Target, the CRISPR-associated endoribonuclease Cas2 from Campylobacter: MNLIICYDIRSTKRRNKVSNLLESYGIRANYSVFELDIKESDYHLIKAQISKLIEPKSDKVLFYRICKTCLAKSESLGEGKIFNPLDTYI

Starting design, a 90-residue minibinder: MSAIVRALLEKALEDPAYRARAMAVFQRYLVASDDDEEARRRADEVIAAAVPGVPEASDDQYQRALRIAARLLRLLRRNSPDELREILRQ

Structure prediction before any mutation:
């Protein structure tokens, strides 16, 4: 399944923890945006882990499920970063 | 790819017991609280086992260790052993 995860986390410590966790599964698409291609079991685990890392009163994390076809039609402007799972590198 | 991540990946490919230990230790480390010294110690041990002479050090090393853990996990989660060997040739 393809996910786009966006977050607004004010604390540098909490933000780094969330971003390192998301980097362990997928690719940073922007400052606070990650693209993941994962299994359903990983999705439930990631949500539970993020819930333990954030402060619910001040932090926001959004999980957008996107179909493969919709992702393939997606576009970008500027630095030319394109959401393409086949261009994933380490 | 950093020299440290490369060395960890090489050891994980040649030693299945190390691979299993590194994954378990790093998965816990990414979500452990900042004051969890046991999780931090275990992460440092896993890194030191693959990269002799990397000094245990200050709080700067904590953030570095988190990034190393995240990057190694992503490599191991997203790639087969053959794909990882091809990546290492580059």
């Amino acid at each position: 399944m393809n996910l786009i995860i966006c977050y607004d986390i004010r604390s540098t410590k909490r933000r780094n923890k969330v971003s390192n966790l998301l980097e362990s599964y997928g690719i940073r698409a922007n400052y606070s945006v990650f693209e993941l291609d994962i299994k359903e079991s990983d999705y439930h685990l990631i949500k539970a882990q993020i819930s333990k890392l954030i402060e619910p009163k001040s932090d926001k994390v959004l999980f957008y499920r996107i179909c493969k076809t919709c992702l393939a039609k997606s576009e970008s402007l500027g630095e030319g970063k394109i959401f393409n799972p086949l261009d994933t590198y380490i | 790819m950093s020299a440290i991540v490369r060395a960890l990946l090489e050891k994980a490919l040649e030693d299945p017991a190390y691979r299993a230990r590194a994954m378990a230790v790093f998965q816990r480390y990414l979500v452990a609280s900042d004051d969890d010294e046991e999780a931090r110690r275990r992460a440092d041990e896993v890194i030191a086992a693959a990269v002799p002479g990397v000094p245990e050090a200050s709080d700067d090393q904590y953030q570095r260790a988190l990034r190393i853990a995240a990057r190694l996990l992503r490599l191991l989660r997203r790639n087969s052993p053959d794909e990882l060997r091809e990546i290492l040739r580059q």

The site on Cas2 comprised the helical residues K17, N20, L21, E23, S24, Y25, Q49 and L53, the loop residue G26, and the strand residues I27 and D37. In the starting design, helix 4 of the binder laid A70, L73, R74 and R77 along the target's N20 to G26 stretch, with R74, R77 and R78 hydrogen-bonding to its backbone. The binder's V31, in helix 2, rested against target Q49, while Y62 and the backbone of A32 hydrogen-bonded to target K17. All structures and effects described here came from computation, not experiment.

Substitutions are all in the binder, and each variant was built on and compared with the running best, initially the starting design.

The L73F variant was predicted to lose a great deal of affinity. L73, in helix 4, had sat against the target's S24, and with phenylalanine there the binder could not be placed reliably. An aromatic ring may have been too bulky for a spot where two helices approached closely.

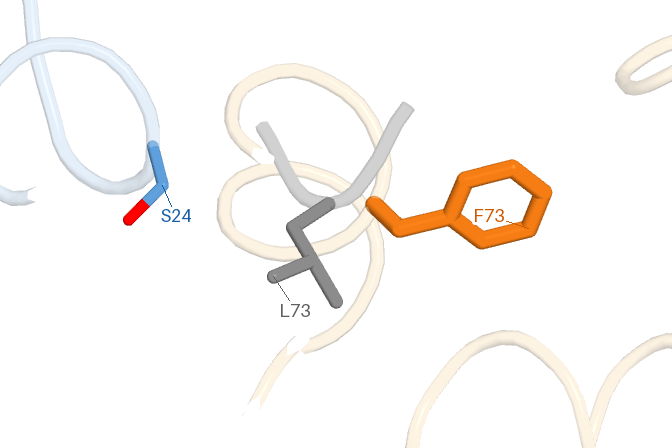
L73F laid onto the earlier design's pose near target S24, with the old side chain gray, the new one orange and target residues blue, as in all the close-ups. Throughout, dashed lines are the polar contacts of just the one model drawn; the text follows the consensus of the predictions, so the two can differ.

L30S/V31D/L66K was a strongly affinity-reducing change in the model. V31 had leaned on target Q49, while L30 in helix 2 and L66 in helix 4 had grazed the target helix around K17 and N20. No dependable complex emerged. Making all three greasy side chains polar or charged plausibly stripped the face of nonpolar surface, though no single substitution could be blamed.

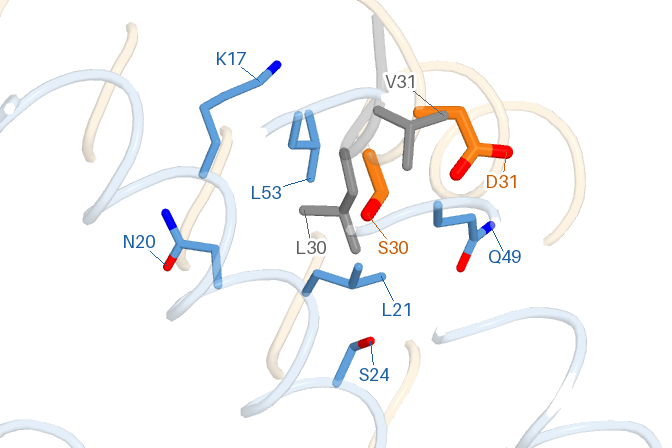
L30S and V31D laid onto the earlier pose, with target K17, N20, L21, S24, Q49 and L53.

Of the running best and L66F, the better predicted binder was the running best, by far. L66 had only brushed the target's K17 and N20, yet phenylalanine left the binding mode uncertain. So light a contact hardly explained the loss; the ring may have crowded the target or the binder's own helices.

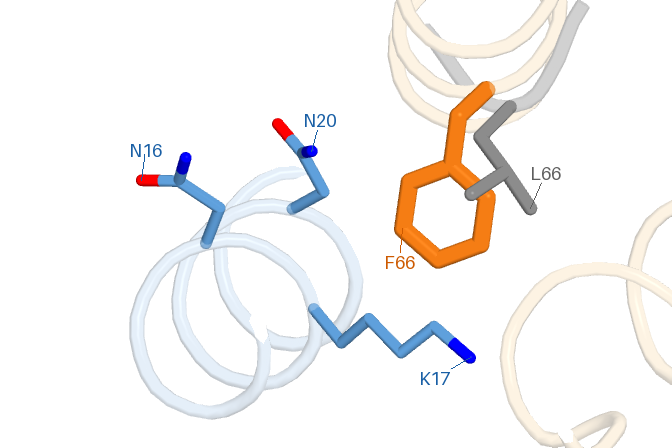
L66F beside target N16, K17 and N20.

Versus the running best, L75R/R77Y was expected to bind much worse. Both positions lay in helix 4. L75 had no consistent contact, but R77 had hydrogen-bonded to the target's S24 and Y25 and lain against the tyrosine. The variant found no convincing pose. Tyrosine cannot reproduce arginine's flexible reach and multiple hydrogen-bond donors, although a charge at 75 might also have disturbed the fold.

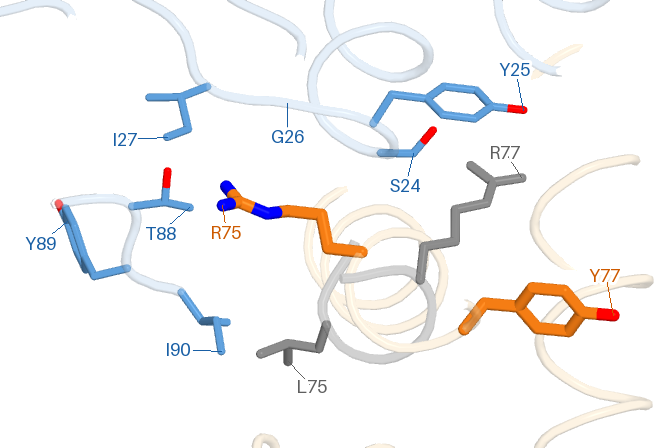
R77Y and L75R laid onto the earlier pose, with target S24, Y25, G26 and I27.

In the R74L variant, the binder's computed hold on the target was about the same. Leucine kept the backbone-to-backbone hydrogen bond from this helix 4 position to target S24 and rested on S24, Y25 and G26. The arginine's bond to the G26 backbone disappeared, as did the bond from binder R78 to the Y25 backbone. At this stage, covering the patch apparently mattered more than carrying a charge. The substitution was not kept.

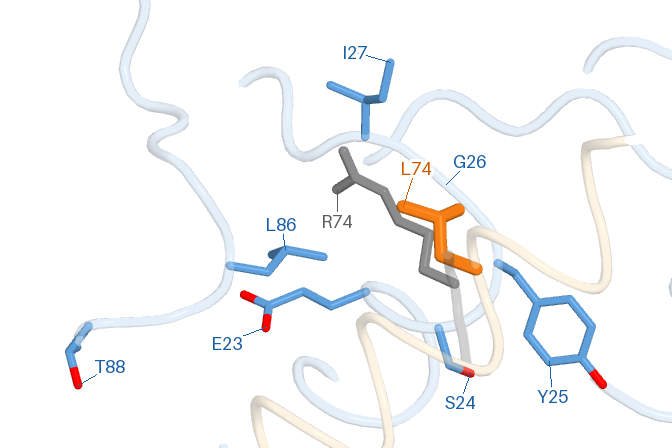
R74L with target E23, S24, Y25, G26 and I27.

The S33D variant was predicted to gain affinity. Serine, in the loop after helix 2, had made no lasting contact, whereas aspartate formed salt bridges with the target's K13 and K17. The surrounding contacts shifted too: binder A32 and Y62 let go of K17 and V31 left Q49, while the L30 backbone bonded to target N20 and R74 to the backbone of target E23. Placing a carboxylate beside the lysines was the likely source of the gain, and this variant became the running best.

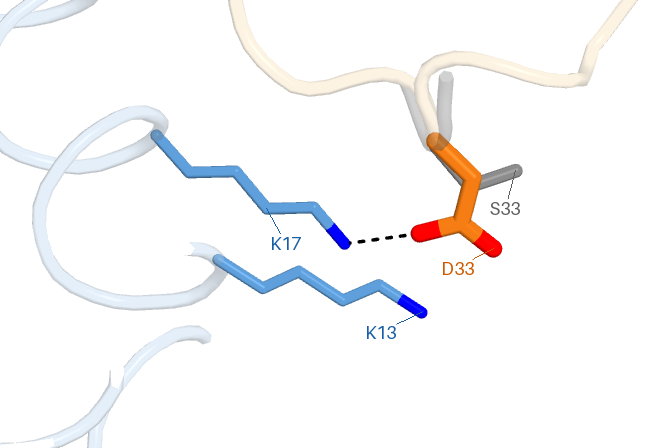
S33D with target K13 and K17, the old binder laid onto the new pose.

L30P/R74E/R77Q was modelled as a severely affinity-reducing change, and it yielded no trustworthy complex. Proline tends to break a helix, and here it replaced a residue whose backbone bonded to target N20. Glutamate put a negative charge where R74 now formed a salt bridge with target E23, and glutamine shortened the reach of position 77 toward S24 and Y25. Any of these could have contributed.

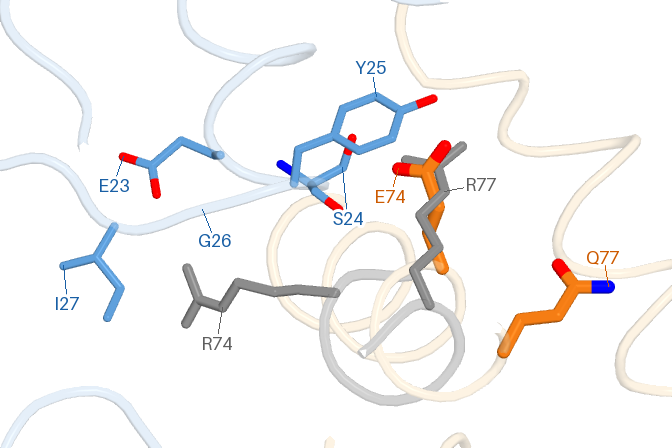
R74E and R77Q laid onto the earlier pose, with target E23 through I27.

Between the running best and L73Q/R78M, the prediction heavily favored the running best. L73 had covered target S24, while R78, further along helix 4, only skimmed Y25, G26 and D37. The variant's placement was unresolved. Glutamine may have been too polar for the snug position at 73, but its effect could not be separated from the loss of the arginine.

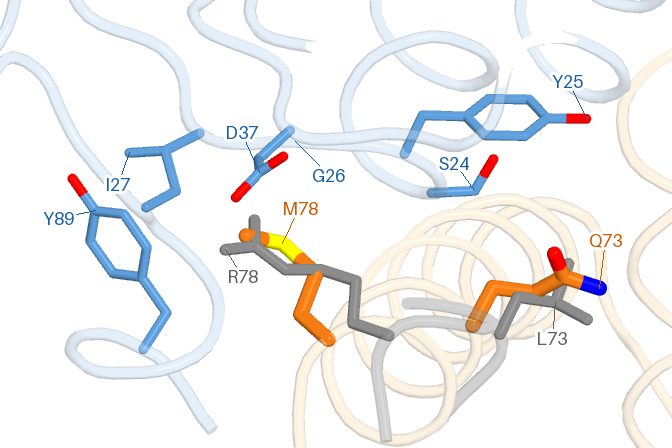
R78M and L73Q with target S24, Y25, G26 and D37.

Against the running best, L30M/L66P/R78V was computed to bind far worse. L30 had bonded to and nestled against target N20, whereas L66 and R78 made only glancing contacts. With no reliable pose to inspect, a reasonable suspect was proline at 66, which could have distorted the helix carrying most of the interface.

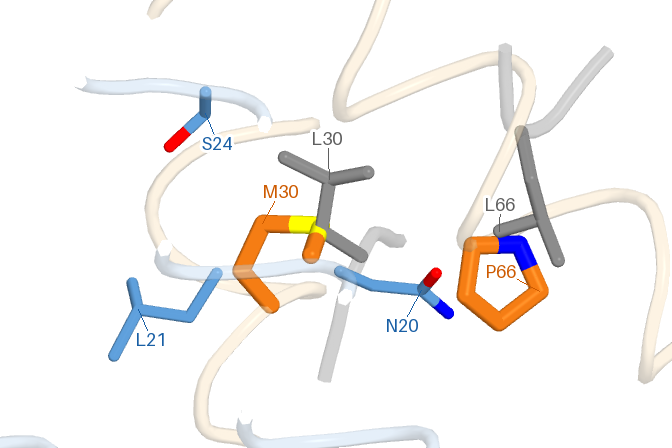
L30M and L66P with target N20, L21 and S24.

With M23E, the binder's predicted hold was much weaker. The binder's M23, in helix 2, had no regular contact with Cas2, so lost contacts could not explain why the complex became uncertain. Methionine may have helped hold the binder's helices together, a job that a charged glutamate would do poorly.

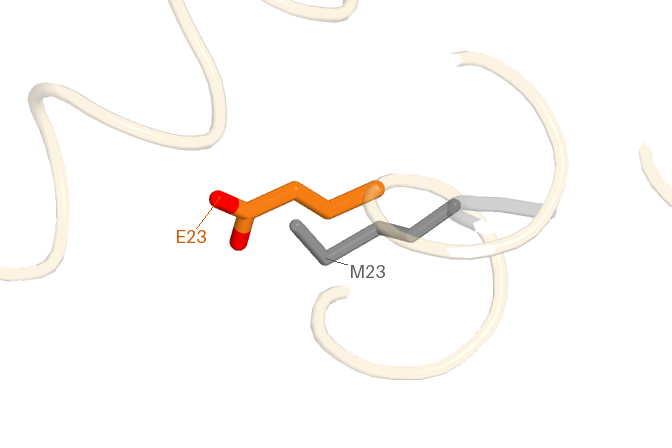
M23E in the binder, with no target residue close enough to draw.

The L30I/V31T/A70K variant was expected to gain substantially in affinity. Isoleucine preserved the backbone hydrogen bond and side-chain contact with target N20, and threonine lay against target L53 as valine had by then. The conspicuous difference was in helix 4, where A70 had simply touched target E23. Lysine formed a salt bridge with E23 and a hydrogen bond to N20, and binder L66 settled against N20. Meanwhile R74 gave up its own bridge to E23, and R77 its bond to the S24 backbone. The lysine offered the clearest explanation, though it was not tested alone. All three substitutions were carried forward.

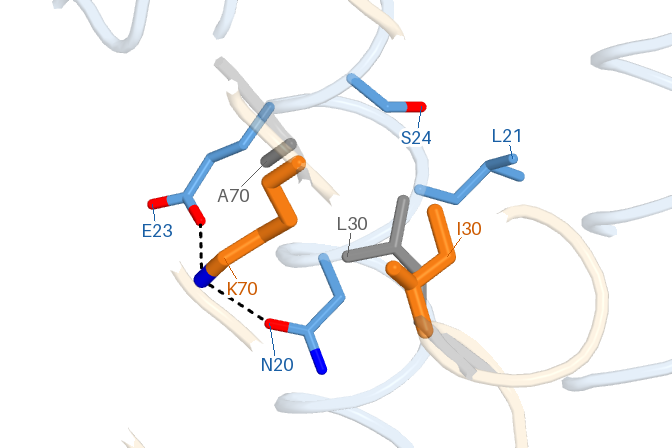
A70K and L30I with target N20, L21, E23 and S24.

For the modelled complex, Q27Y/D33S was a sharply affinity-reducing change. Tyrosine in helix 2 made fuller contact with the target's L21 and Q49 than glutamine had. Returning position 33 to serine, however, removed the salt bridges to K13 and K17 and left only a faint touch on K17. This fitted the earlier gain from aspartate, although the tyrosine could have carried a cost of its own.

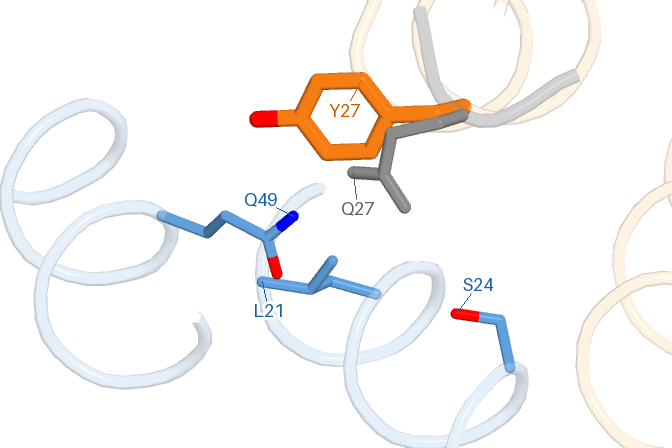
Q27Y with target L21, S24 and Q49.

Of the running best and L66M/K70R/R77K, the running best was by a wide margin the better predicted binder. These helix 4 substitutions looked conservative and preserved every charge, yet no credible pose remained. L66 had touched target N20, K70 had engaged N20 and E23, and R77 had held S24 and Y25. Lysine and arginine differ in length and hydrogen-bond geometry, so charge alone was probably insufficient somewhere along this face.

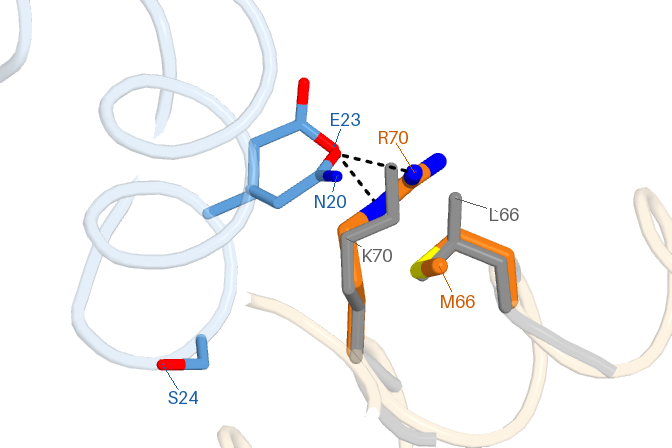
K70R and L66M with target N20, E23 and S24.

Relative to the running best, L66I/R74V/R78M was predicted to bind much worse. Isoleucine drew back from target N20. Valine touched only S24, losing the hydrogen bonds of R74 to the E23 and S24 backbone and its coverage of Y25 and G26. Methionine lost the bond from R78 to the Y25 backbone and the contact with T88. Binder R77 regained its bond to the S24 backbone, evidently too little compensation. Leucine had been tolerated at 74 earlier, so valine may have been too short or too poor a helix former, with the other substitutions possibly adding to the loss.

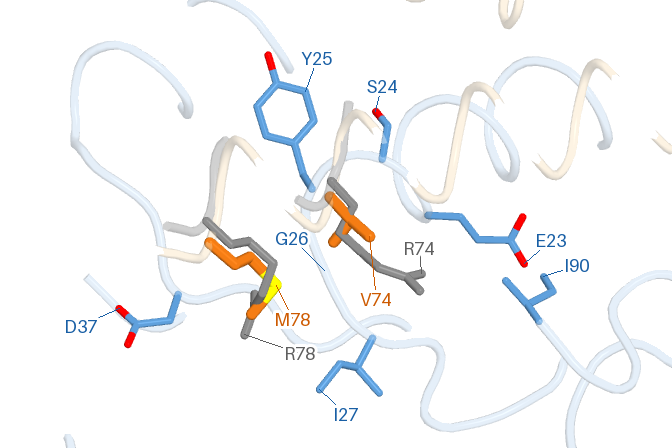
R74V and R78M with target E23, S24, Y25, G26 and D37.

In the Y29F/R42E variant, the computed hold on the target was stronger. Neither position 29 in helix 2 nor position 42 in helix 3 made persistent contact with Cas2, before or after, so the contacts did not explain the gain. An effect on the binder's own packing or overall charge was possible. This variant became the running best.

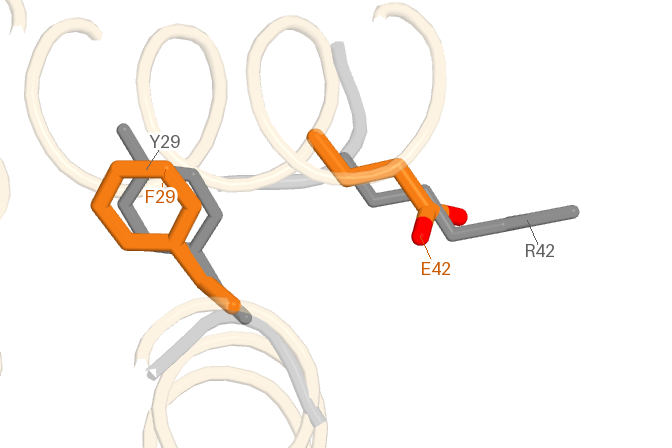
Y29F and R42E, with no target residue near enough to draw.

The L66S/R74E/R77N variant was predicted to lose much of its affinity. Serine gave up the light touch on target N20. Glutamate retained the backbone-to-backbone bond with S24 but lost the bonds to the E23 and G26 backbone and no longer covered Y25 and G26. Asparagine still met Y25, as R78 now did, and bonded to the S24 backbone. A carboxylate cannot donate hydrogen bonds to backbone carbonyls and could be repelled by E23, making position 74 a likely contributor.

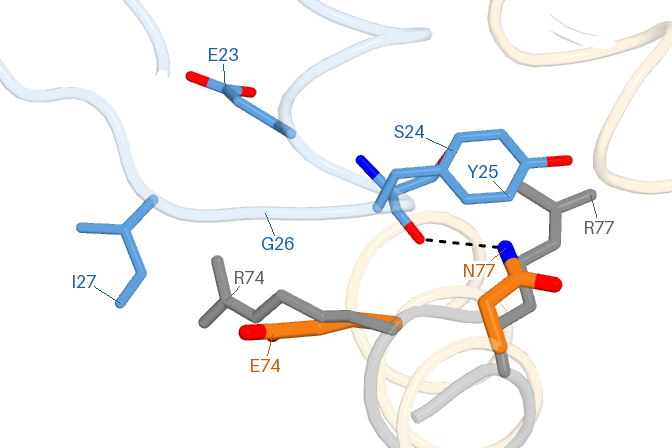
R74E and R77N with target E23 through I27.

I30K/K70F was, by computation, a heavily affinity-reducing change that left the binding mode undetermined. Phenylalanine could supply neither the salt bridge from K70 to target E23 nor its hydrogen bond to N20. At the same time, lysine introduced a charge where I30 had lain against N20, not far from the target's own K17. The pair probably mismatched the chemistry at both positions.

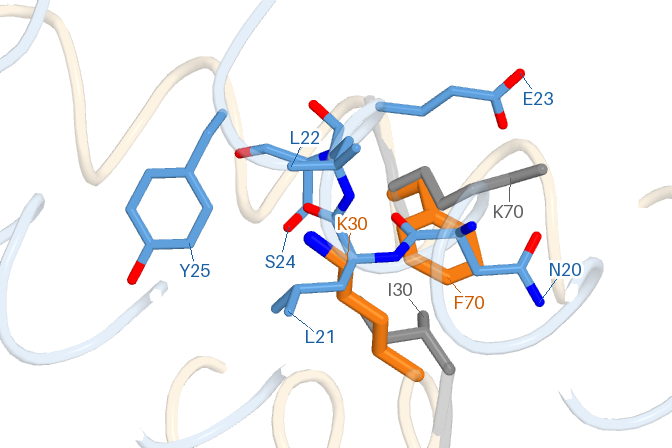
K70F and I30K laid onto the earlier pose, with target N20, L21, E23 and S24.

Between the running best and D33W/L73S, the running best was expected to bind far better. Tryptophan lay against target K17 and L53 but forfeited the salt bridge to K17, and serine scarcely reached S24. Binder Q27 and A32 gained hydrogen bonds to Q49 and K17, respectively, T31 moved from L53 to L21, and I30 lost its backbone bond to N20. The new contacts apparently could not replace the charge pair and the leucine's fit.

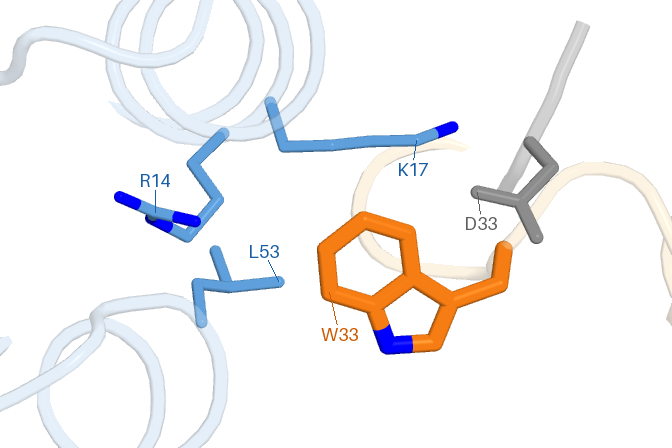
D33W with target R14, K17 and L53.

Versus the running best, A24S was predicted to bind about equally well. The binder's position 24, in helix 2, made no sustained contact as either alanine or serine, consistent with a small change away from the interface having little effect. It was not retained.

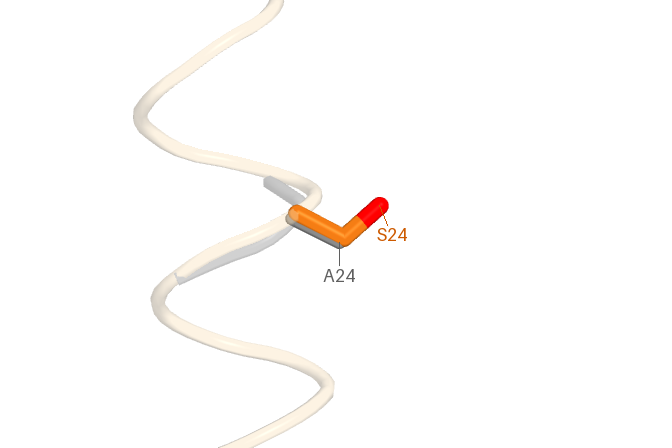
A24S in the binder, with no target residue within drawing range.

The best design overall was therefore Y29F/L30I/V31T/S33D/R42E/A70K, which had a confidently modelled interface and was predicted to bind far better than the starting design.

Its sequence: MSAIVRALLEKALEDPAYRARAMAVFQRFITADDDDEEARREADEVIAAAVPGVPEASDDQYQRALRIAKRLLRLLRRNSPDELREILRQ

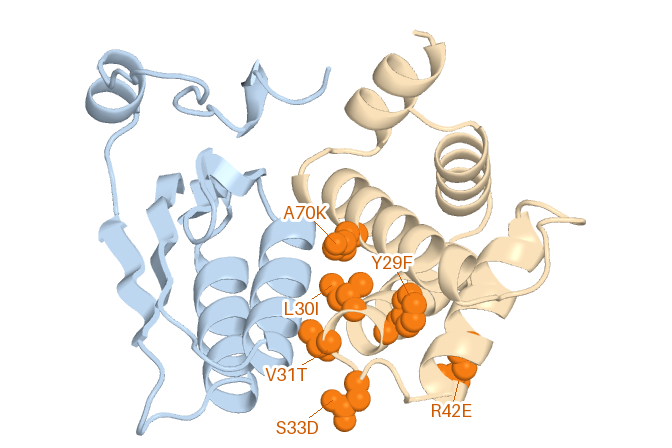
The whole final complex, with the target pale blue, the binder pale orange and side chains that differ from the start as orange spheres.

Taken together, the predictions favored a binder that met the charges on the target's K17 to Y25 helix with opposite ones: aspartate at binder position 33 for K17, and lysine at 70 for E23 and the neighboring N20. The aspartate had the most direct support, having been introduced alone. Around these, the predictions favored moderately sized side chains, with isoleucine at 30 and leucine at 66 near target N20, threonine at 31 against L53, and leucine at 73 against S24. Where the target helix ended, they favored arginines at 74, 77 and 78, hydrogen-bonding to S24 and the nearby backbone, although leucine had served about equally well at 74 in the starting design. Phenylalanine at 29 and glutamate at 42 helped as a pair without an evident contact.

The predictions argued against phenylalanine at 66 or 73 and against glutamate at the binder's position 23. Less directly, because several substitutions came together, they disfavored losing the acid at 33, placing an acid at 74, putting proline in the contacting helices, and replacing K70 or R77, even with residues of the same charge.